# Side-chain variants of a minibinder against a bacterial A/B barrel protein

Our target is a bacterial stress-response A/B barrel domain-containing protein.

Target sequence: MISHMVLLKCRNDVPEQQLTAMFDALAALVNKIPGLESYCGGENNSPEGIARGYTHAFYMQFADAQSRDNYLPHPDHEVVKKLIAAVLEDCNEPVLVIDF

Starting minibinder: GILDRLIEEGLDWRKRSGVPLAAALYYARALLADYMEENGKSKAAIREVTDAFDIWASLETEYDEGSEEERKKLAAAVVVARQQLTETFEANQ

Folding the sequences together gives this model.
């Protein structure tokens, strides 16, 4: 099992419906991409004050490393990356990824 | 024209992948912004067109998700917003 965790620095001028559409598209991939088994995502609501500018996150579980590796070049992932790019802050390191 | 083709690209993705309509339209929006940037349009021109796109896309999504009664109420607004998007895009070419 591979956990794929992605943190995002999204711009504050993005309409809420645009962010919702992006997260809904990510959720829809669970039914389409082999080995992608679960998804959750949303706004960072931590009260601790140490988010370092990361405003949103999503999390995916894959059955195994092969499934995760097949996901990365998948055509639907490529399209969703365009949706993600459209909402990102123009800054250093707007995306942080950890797999485990 | 190009606007219609880019919107169809988003709709084709929806047909292929089953993503919600709003996601397909935001993909088309991203393609439209890229097209305008590649053709040397200013950030202000791109913002004007994507703002018009957002108005239409929000209404189109609400229409798509609505009951028969809600769709009747929205039908004229959807048409007007789509016409405004086309006019805004053409004015910025």
């Amino acid at each position: 099992m591979i956990s794929h965790m992605v943190l995002l620095k999204c711009r504050n001028d993005v309409p809420e419906q645009q962010l919702t559409a992006m997260f809904d598209a990510l959720a829809a991939l669970v039914n389409k991409i082999p080995g992608l088994e679960s998804y959750c995502g949303g706004e960072n609501n931590s009260p601790e004050g140490i988010a370092r500018g990361y405003t949103h996150a999503f999390y995916m579980q894959f059955a195994d490393a092969q499934s995760r590796d097949n996901y990365l070049p998948h055509p639907d992932h490529e399209v969703v990356k365009k949706l993600i790019a459209a909402v990102l802050e123009d800054c250093n390191e707007p995306v942080l990824v950890i797999d485990f | 024209g190009i606007l219609d083709r880019l919107i169809e690209e988003g709709l084709d993705w929806r047909k292929r992948s089953g993503v919600p309509l709003a996601a397909a339209l935001y993909y088309a929006r991203a393609l439209l912004a890229d097209y305008m940037e590649e053709n040397g349009k200013s950030k202000a021109a791109i913002r004007e067109v994507t703002d018009a796109f957002d108005i239409w896309a929000s209404l189109e999504t609400e229409y798509d998700e609505g009951s028969e009664e809600e769709r009747k109420k929205l039908a004229a607004a959807v048409v007007v917003a789509r016409q405004q998007l086309t006019e805004t895009f053409e004015a910025n070419q």

Every structure and binding effect here is predicted by computation, not measured at the bench.

## p.Ala23Thr, p.Tyr27Phe and p.Arg29Ala

These mutations, all in the binder's second helix, are predicted to impair binding. Position 23 moves from target Ala25 to Ala21, Phe27 keeps the tyrosine's contacts, and Ala29 gives up a marginal one. Farther away, binder Trp13 loses its hydrogen bond to target Asp76, so the branched threonine may be shifting the fit. We keep the starting design as the parent sequence.

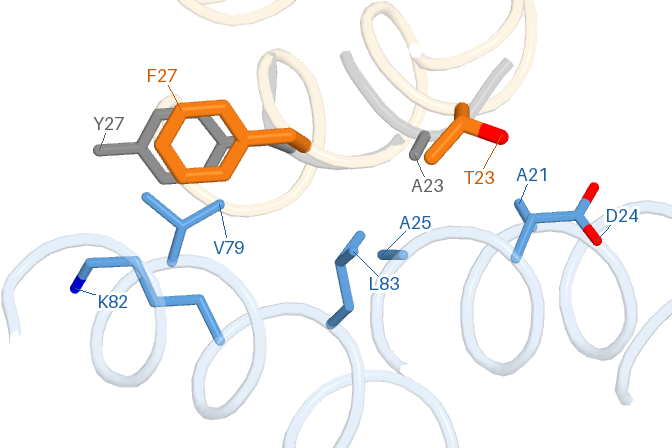
Here are p.Tyr27Phe and p.Ala23Thr, with old side chains gray, new ones orange, and target residues including Ala21, Ala25 and Val79 blue. Throughout, dashed lines are the polar contacts of just the one model drawn; some don't hold up in repeat predictions, and the text doesn't count them.

## p.Ala22Leu and p.Leu31Asp

With this pair, the modelled interface deteriorates. The local chemistry along helix 2 looks attractive: Leu22 rests against target Gln17 and Ala21, and Asp31 forms a salt bridge with target Lys82. But binder Ser58 loses its hydrogen bond to target Gln17, and the added contacts bring no net benefit.

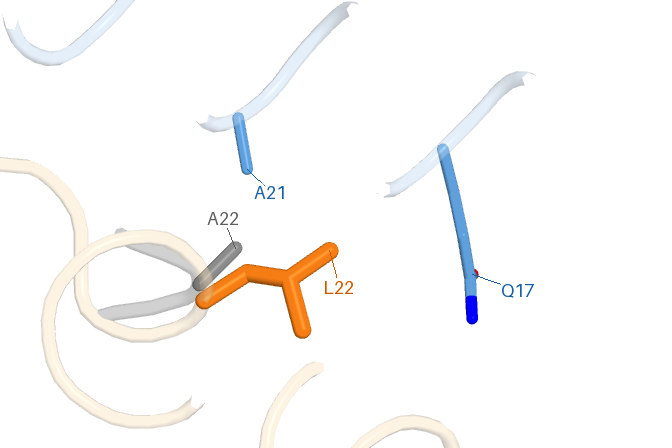
We see p.Ala22Leu beside target Gln17 and Ala21.

## p.Tyr26Phe and p.Asp54Glu

These conservative mutations are predicted to impair binding severely. Binder Tyr26, in helix 2, lies against target Gln17, Gln18 and Ala21; phenylalanine, lacking the hydroxyl, loses Gln17. Position 54, in helix 3, has no stable contact before or after, so we suspect the hydroxyl, although this variant doesn't isolate it.

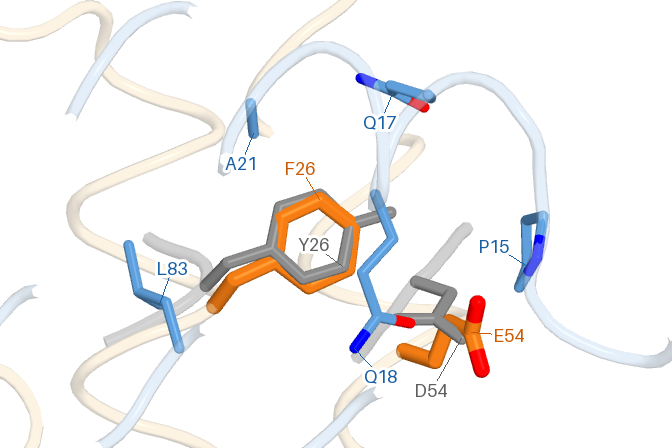
Target Gln17, Gln18 and Ala21 appear with p.Tyr26Phe and p.Asp54Glu.

## p.Tyr27Ala and p.Ala30Leu

When bulk moves along helix 2 in this way, the modelled interface deteriorates sharply. Ala27 only grazes the target where the ring covered Val79 and Lys82. Leu30 reaches target Lys82, Leu83 and Ala86, but binder Asp34 loses its salt bridge to that lysine. Nearby hydrophobic bulk seems a poor substitute for the original arrangement.

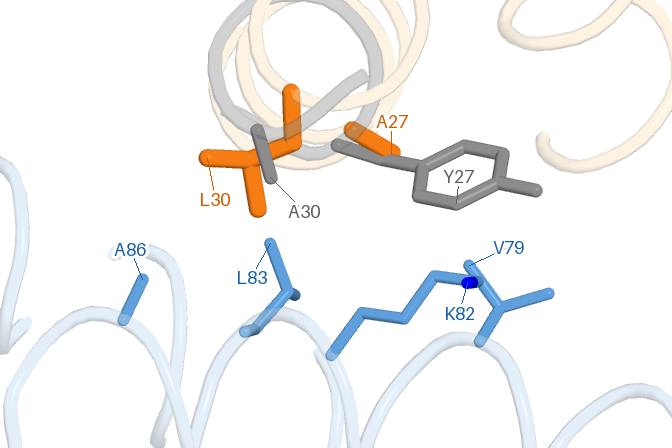
This view shows p.Ala30Leu and p.Tyr27Ala with target Val79, Lys82, Leu83 and Ala86.

## p.Tyr26Arg and p.Asp54Lys

Introducing these positive charges is predicted to impair binding greatly. The binder can no longer be placed reliably, so we have no new contacts to read. A flexible arginine may be unable to replace the flat ring against target Gln18 and Ala21.

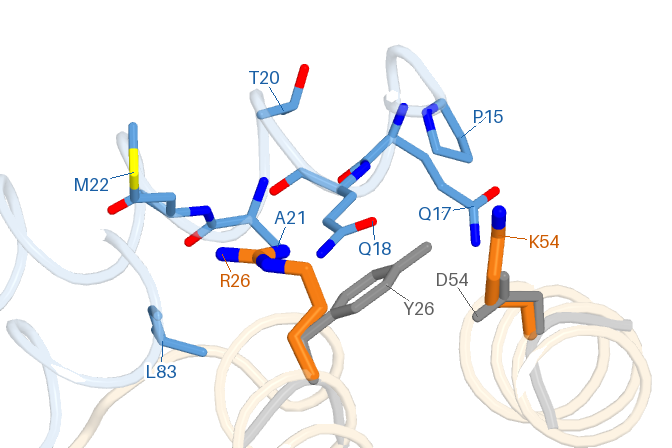
Overlaid on the parent's pose, p.Tyr26Arg and p.Asp54Lys appear with target Pro15, Gln17, Gln18 and Ala21.

## p.Ala23Leu, p.Tyr26Arg and p.Leu31Met

Again the modelled interface deteriorates badly, and the binding geometry is uncertain. Binder Asp54 is untouched this time, which directs suspicion toward the shared Arg26. Still, the changes facing target Ala25 and Lys82 could contribute.

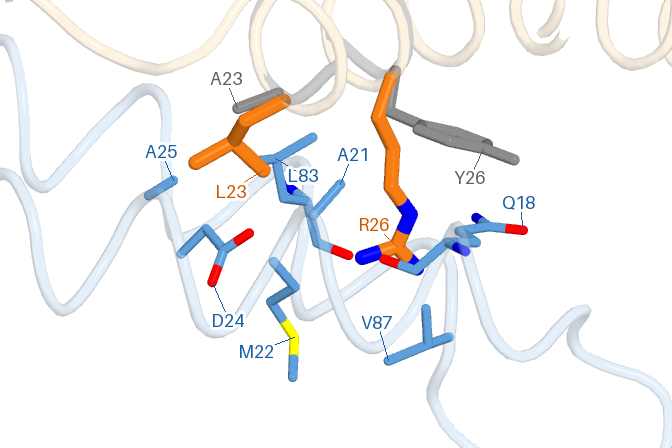
Target Gln18, Ala21 and Ala25 frame p.Tyr26Arg and p.Ala23Leu, superimposed on the parent's pose.

## p.Val19Leu and p.Leu31Trp

These larger hydrophobic side chains are predicted to impair binding. In the loop before helix 2, Leu19 only brushes target Ala25, where valine sat snugly; Trp31 simply retains the contact with target Lys82. Meanwhile, binder Trp13 loses target Asp76, Val80 and Leu83, which may be the real cost.

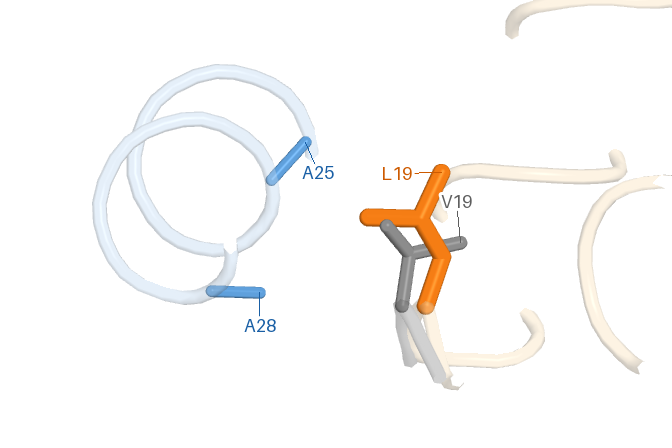
Here p.Val19Leu is drawn with target Ala25 and Ala28.

## p.Ser17Glu, p.Ala30Asp and p.Ser58His

With a mutation in each of helices 1, 2 and 3, the modelled interface deteriorates steeply. No dependable arrangement emerges to tell us why. Possibly Glu17 is repelled by target Asp76, Asp30 sits too near hydrophobic target Leu83, or His58 cannot reproduce serine's hydrogen bond to target Gln17.

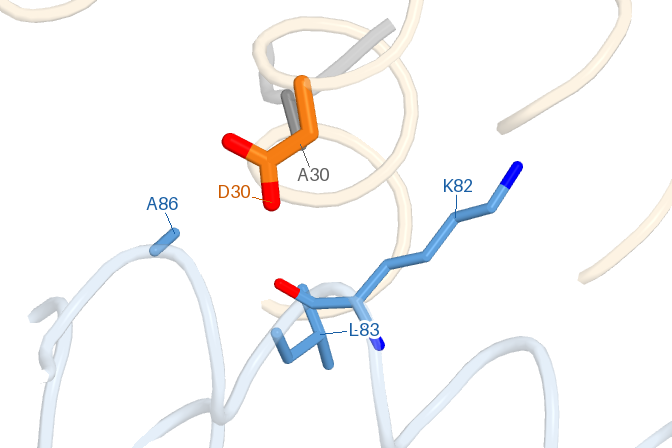
We see p.Ala30Asp alongside target Lys82, Leu83 and Ala86.

## p.Val19Leu, p.Ala22Ser and p.Ala57Ile

This combination is predicted to improve binding, and it becomes the parent sequence. In the loop, Leu19 now spans target Asp24, Ala25 and Ala28. Ser22 settles against target Gln17, which Ile57 just reaches from helix 3. Salt bridges also appear, from binder Lys43 to target Asp90 and from binder Arg47 to target Asp13, although binder Ser58 loses its hydrogen bond.

Notice that Leu19 sat quite differently when paired with Trp31. Its fit seems to depend on context, and we cannot credit any single mutation.

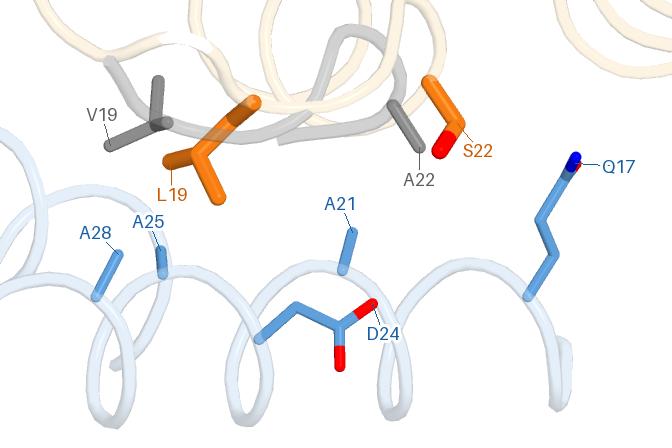
Target Gln17, Asp24, Ala25 and Ala28 accompany p.Val19Leu and p.Ala22Ser.

## p.Ser22Thr, p.Ala23Trp and p.Lys43Arg

Against the new parent sequence, the modelled interface deteriorates greatly. Thr22 still meets target Gln17, and Arg43 preserves the bridge to target Asp90. Trp23 spreads over target Ala21, Asp24, Ala25 and Ala28, while binder Leu19 loses Ala25. The big ring may be competing with the loop for the same surface.

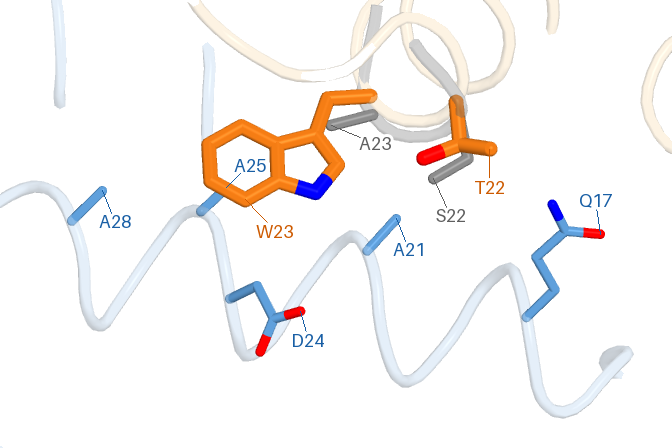
Here are p.Ala23Trp and p.Ser22Thr with target Gln17, Ala21, Asp24 and Ala25.

## p.Leu19Val and p.Arg29His

Together, these mutations are predicted to improve binding substantially, and we carry both forward. The restored Val19 contacts only target Ala25, but other binder residues settle in: Trp13 against target Val80, Pro20 against Asp24, and Ala23 against Ala25. His29, like the arginine, merely skims target Gln18, and binder Lys43 loses its salt bridge. Perhaps the smaller valine lets its neighbours seat better, though we cannot separate its effect from the histidine's.

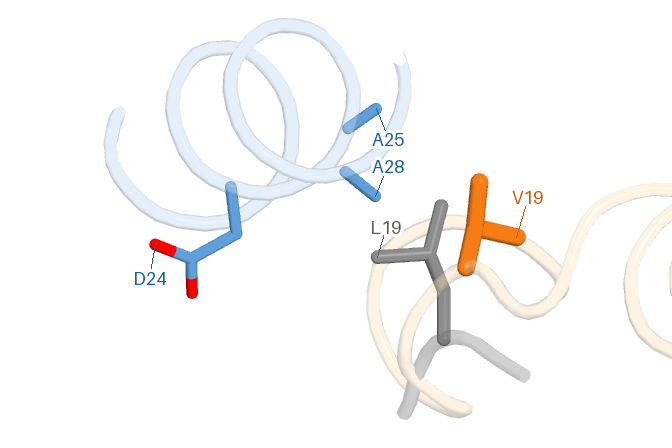
This view places p.Leu19Val beside target Asp24, Ala25 and Ala28.

## p.Tyr27Phe, p.Lys43Glu and p.Arg47Glu

Here the modelled interface deteriorates severely. Phe27 holds on to target Val79 and Lys82, and position 43 has no lasting contact either way. Reversing the charge at 47, in helix 3, removes the salt bridge to target Asp13 and plausibly repels it. The parent's hydrogen bonds from Tyr26 and Asp54 to target Gln17 also disappear.

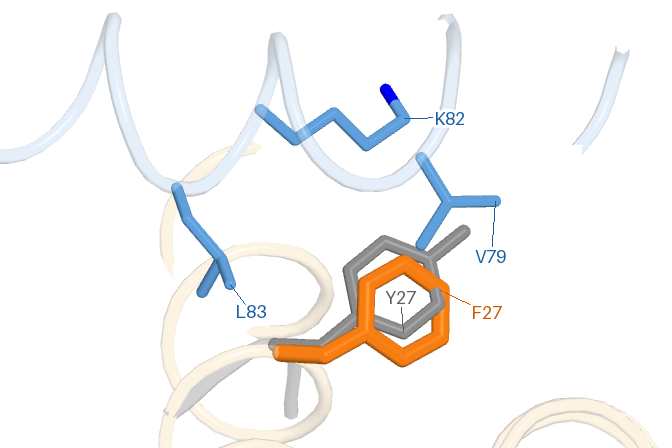
We see p.Tyr27Phe with target Val79, Lys82 and Leu83.

## p.Trp13His and p.Ser58Gln

This pair is predicted to impair binding heavily. From helix 1, Trp13 does two jobs: it hydrogen-bonds to target Asp76 and covers hydrophobic Val79, Val80 and Leu83. The smaller, more polar histidine keeps only Val79. Position 58 stays at the fringe of target Gln17, making the lost tryptophan the likelier cause.

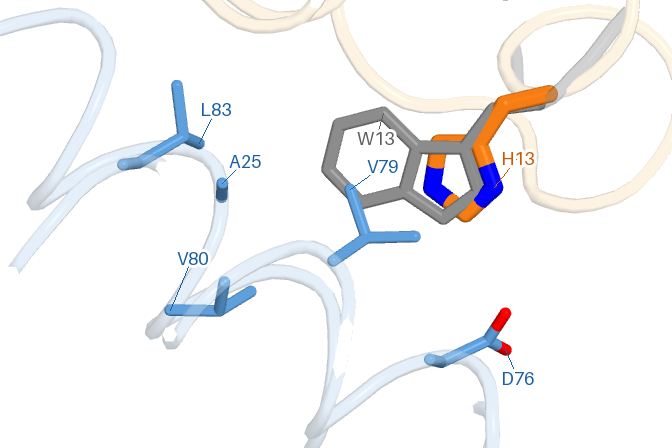
Target Asp76, Val79, Val80 and Leu83 are drawn around p.Trp13His.

## p.Val19Ser, p.Tyr26Glu and p.Asp54Leu

The modelled interface deteriorates by a wide margin. Ser19 lets go of target Ala25, and Glu26 loses target Gln17, hydrogen bond included. Leu54 adds contact with target Pro15 and keeps the backbone hydrogen bond to Gln17, but apparently cannot compensate.

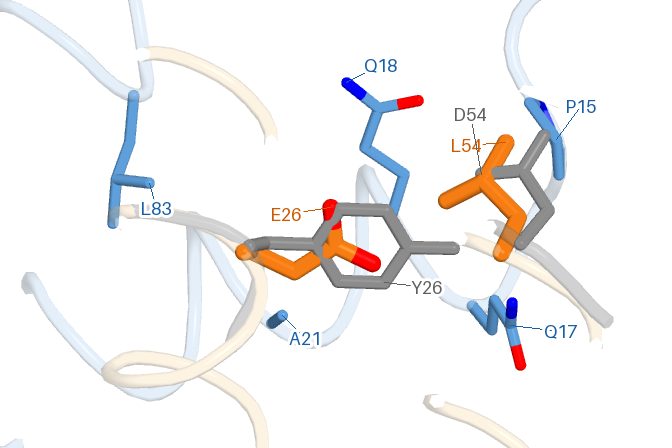
Here p.Tyr26Glu and p.Asp54Leu appear with target Pro15, Gln17, Gln18 and Ala21.

## p.Pro20Asp and p.Tyr26Phe

These mutations are predicted to impair binding drastically. Without a trustworthy model of this complex, we can only reason from the parent sequence. Asp20 would put a negative charge where the rigid loop proline meets target Asp24, and Phe26 has no hydroxyl to offer target Gln17.

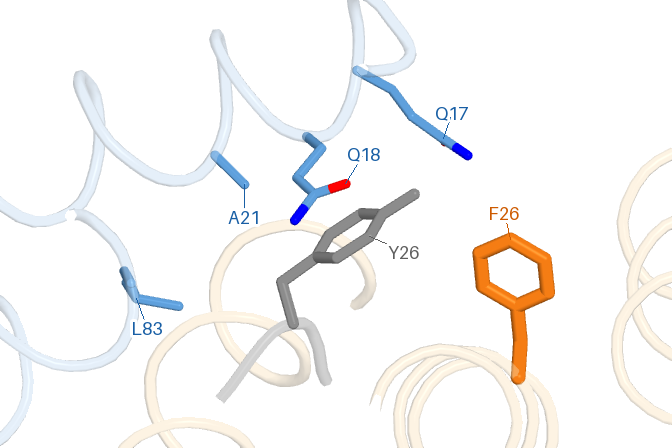
Laid onto the parent's pose, p.Tyr26Phe is shown with target Gln17, Gln18 and Ala21.

## p.Ala30Gln and p.Asp54Ile

In this variant, the modelled interface deteriorates. Gln30 reaches target Lys82 and Ala86, while Ile54 trades the backbone hydrogen bond to target Gln17 for contact with Pro15. Binder Arg47 also loses its salt bridge, and binder Tyr26 leaves target Ala21. The added packing seems not to repay those losses.

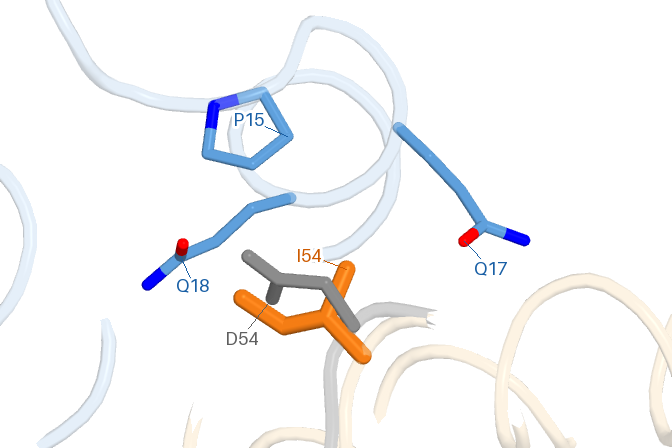
This view shows p.Asp54Ile near target Pro15, Gln17 and Gln18.

## p.Pro20Leu, p.Tyr26Arg and p.Asp54Val

This trio is predicted to impair binding strongly. Leu20 still meets target Asp24. Arg26 hydrogen-bonds to target Gln18 but abandons Gln17 and Ala21, and Val54 disengages. Binder Trp13 and Arg47 also lose their aspartate partners on the target, suggesting a disturbance across the whole site.

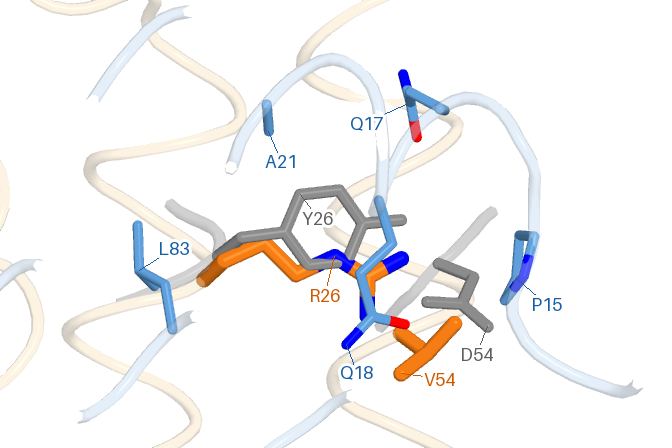
Target Pro15, Gln17, Gln18 and Ala21 accompany p.Tyr26Arg and p.Asp54Val.

## p.Ala23Asn and p.Tyr27Phe

With these helix 2 mutations, the modelled interface deteriorates sharply. Asn23 leaves target Ala25 for Ala21 and a hydrogen bond to Asp24, and Phe27 gains target Leu83. Yet binder Trp13 loses target Asp76, Val80 and Leu83. As with Thr23 and Phe27 earlier, the combination appears to unseat the tryptophan.

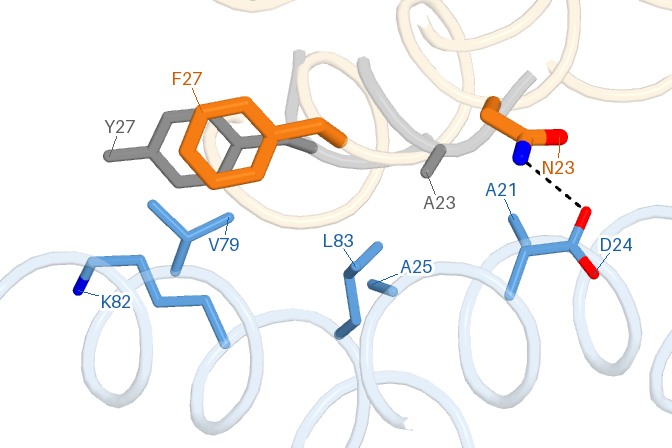
We see p.Tyr27Phe and p.Ala23Asn with target Ala21, Asp24, Ala25 and Leu83.

## What this target wants from a binder

Our best design comes from the p.Leu19Val and p.Arg29His variant. Relative to the start, it carries p.Ala22Ser, p.Arg29His and p.Ala57Ile, which together are predicted to improve binding greatly, with a confidently modelled interface.

Final sequence: GILDRLIEEGLDWRKRSGVPLSAALYYAHALLADYMEENGKSKAAIREVTDAFDIWISLETEYDEGSEEERKKLAAAVVVARQQLTETFEANQ

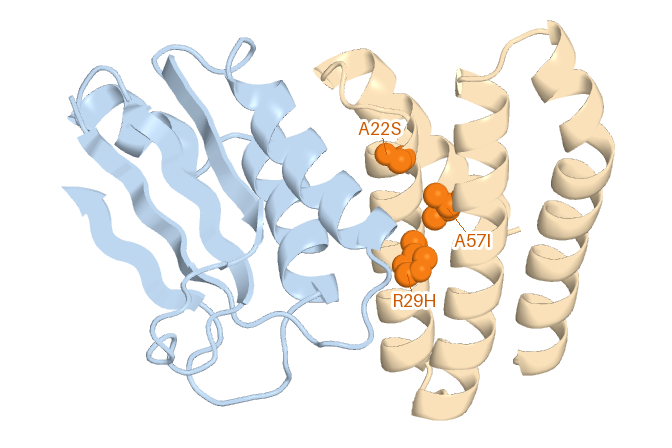
The whole complex shows the target in pale blue and the binder in pale orange, with side chains changed from the start as orange spheres.

The predictions favor an interface built on three binder aromatics. Trp13 covers target Val79, Val80 and Leu83 while hydrogen-bonding to Asp76. Tyr26 lies against target Gln18 and Ala21 and hydrogen-bonds to Gln17, and Tyr27 rests on target Val79 and Lys82. Every variant replacing one of them fares worse, even with phenylalanine for tyrosine, though always alongside other mutations.

Between them, the models prefer compact binder residues: Val19, Pro20 and Ala23 against target Asp24 and Ala25, with a small serine at 22. Around the edge, they favor polar partners: binder Asp34 for target Lys82, binder Arg47 for target Asp13, and a backbone hydrogen bond between binder Asp54 and target Gln17.

The predictions argue against enlarging binder position 23, reversing the charge at 47, or gaining contacts at 30, 31 or 54 at the expense of existing ones. A side chain that touches more of this target can still leave the whole binder fitting less well.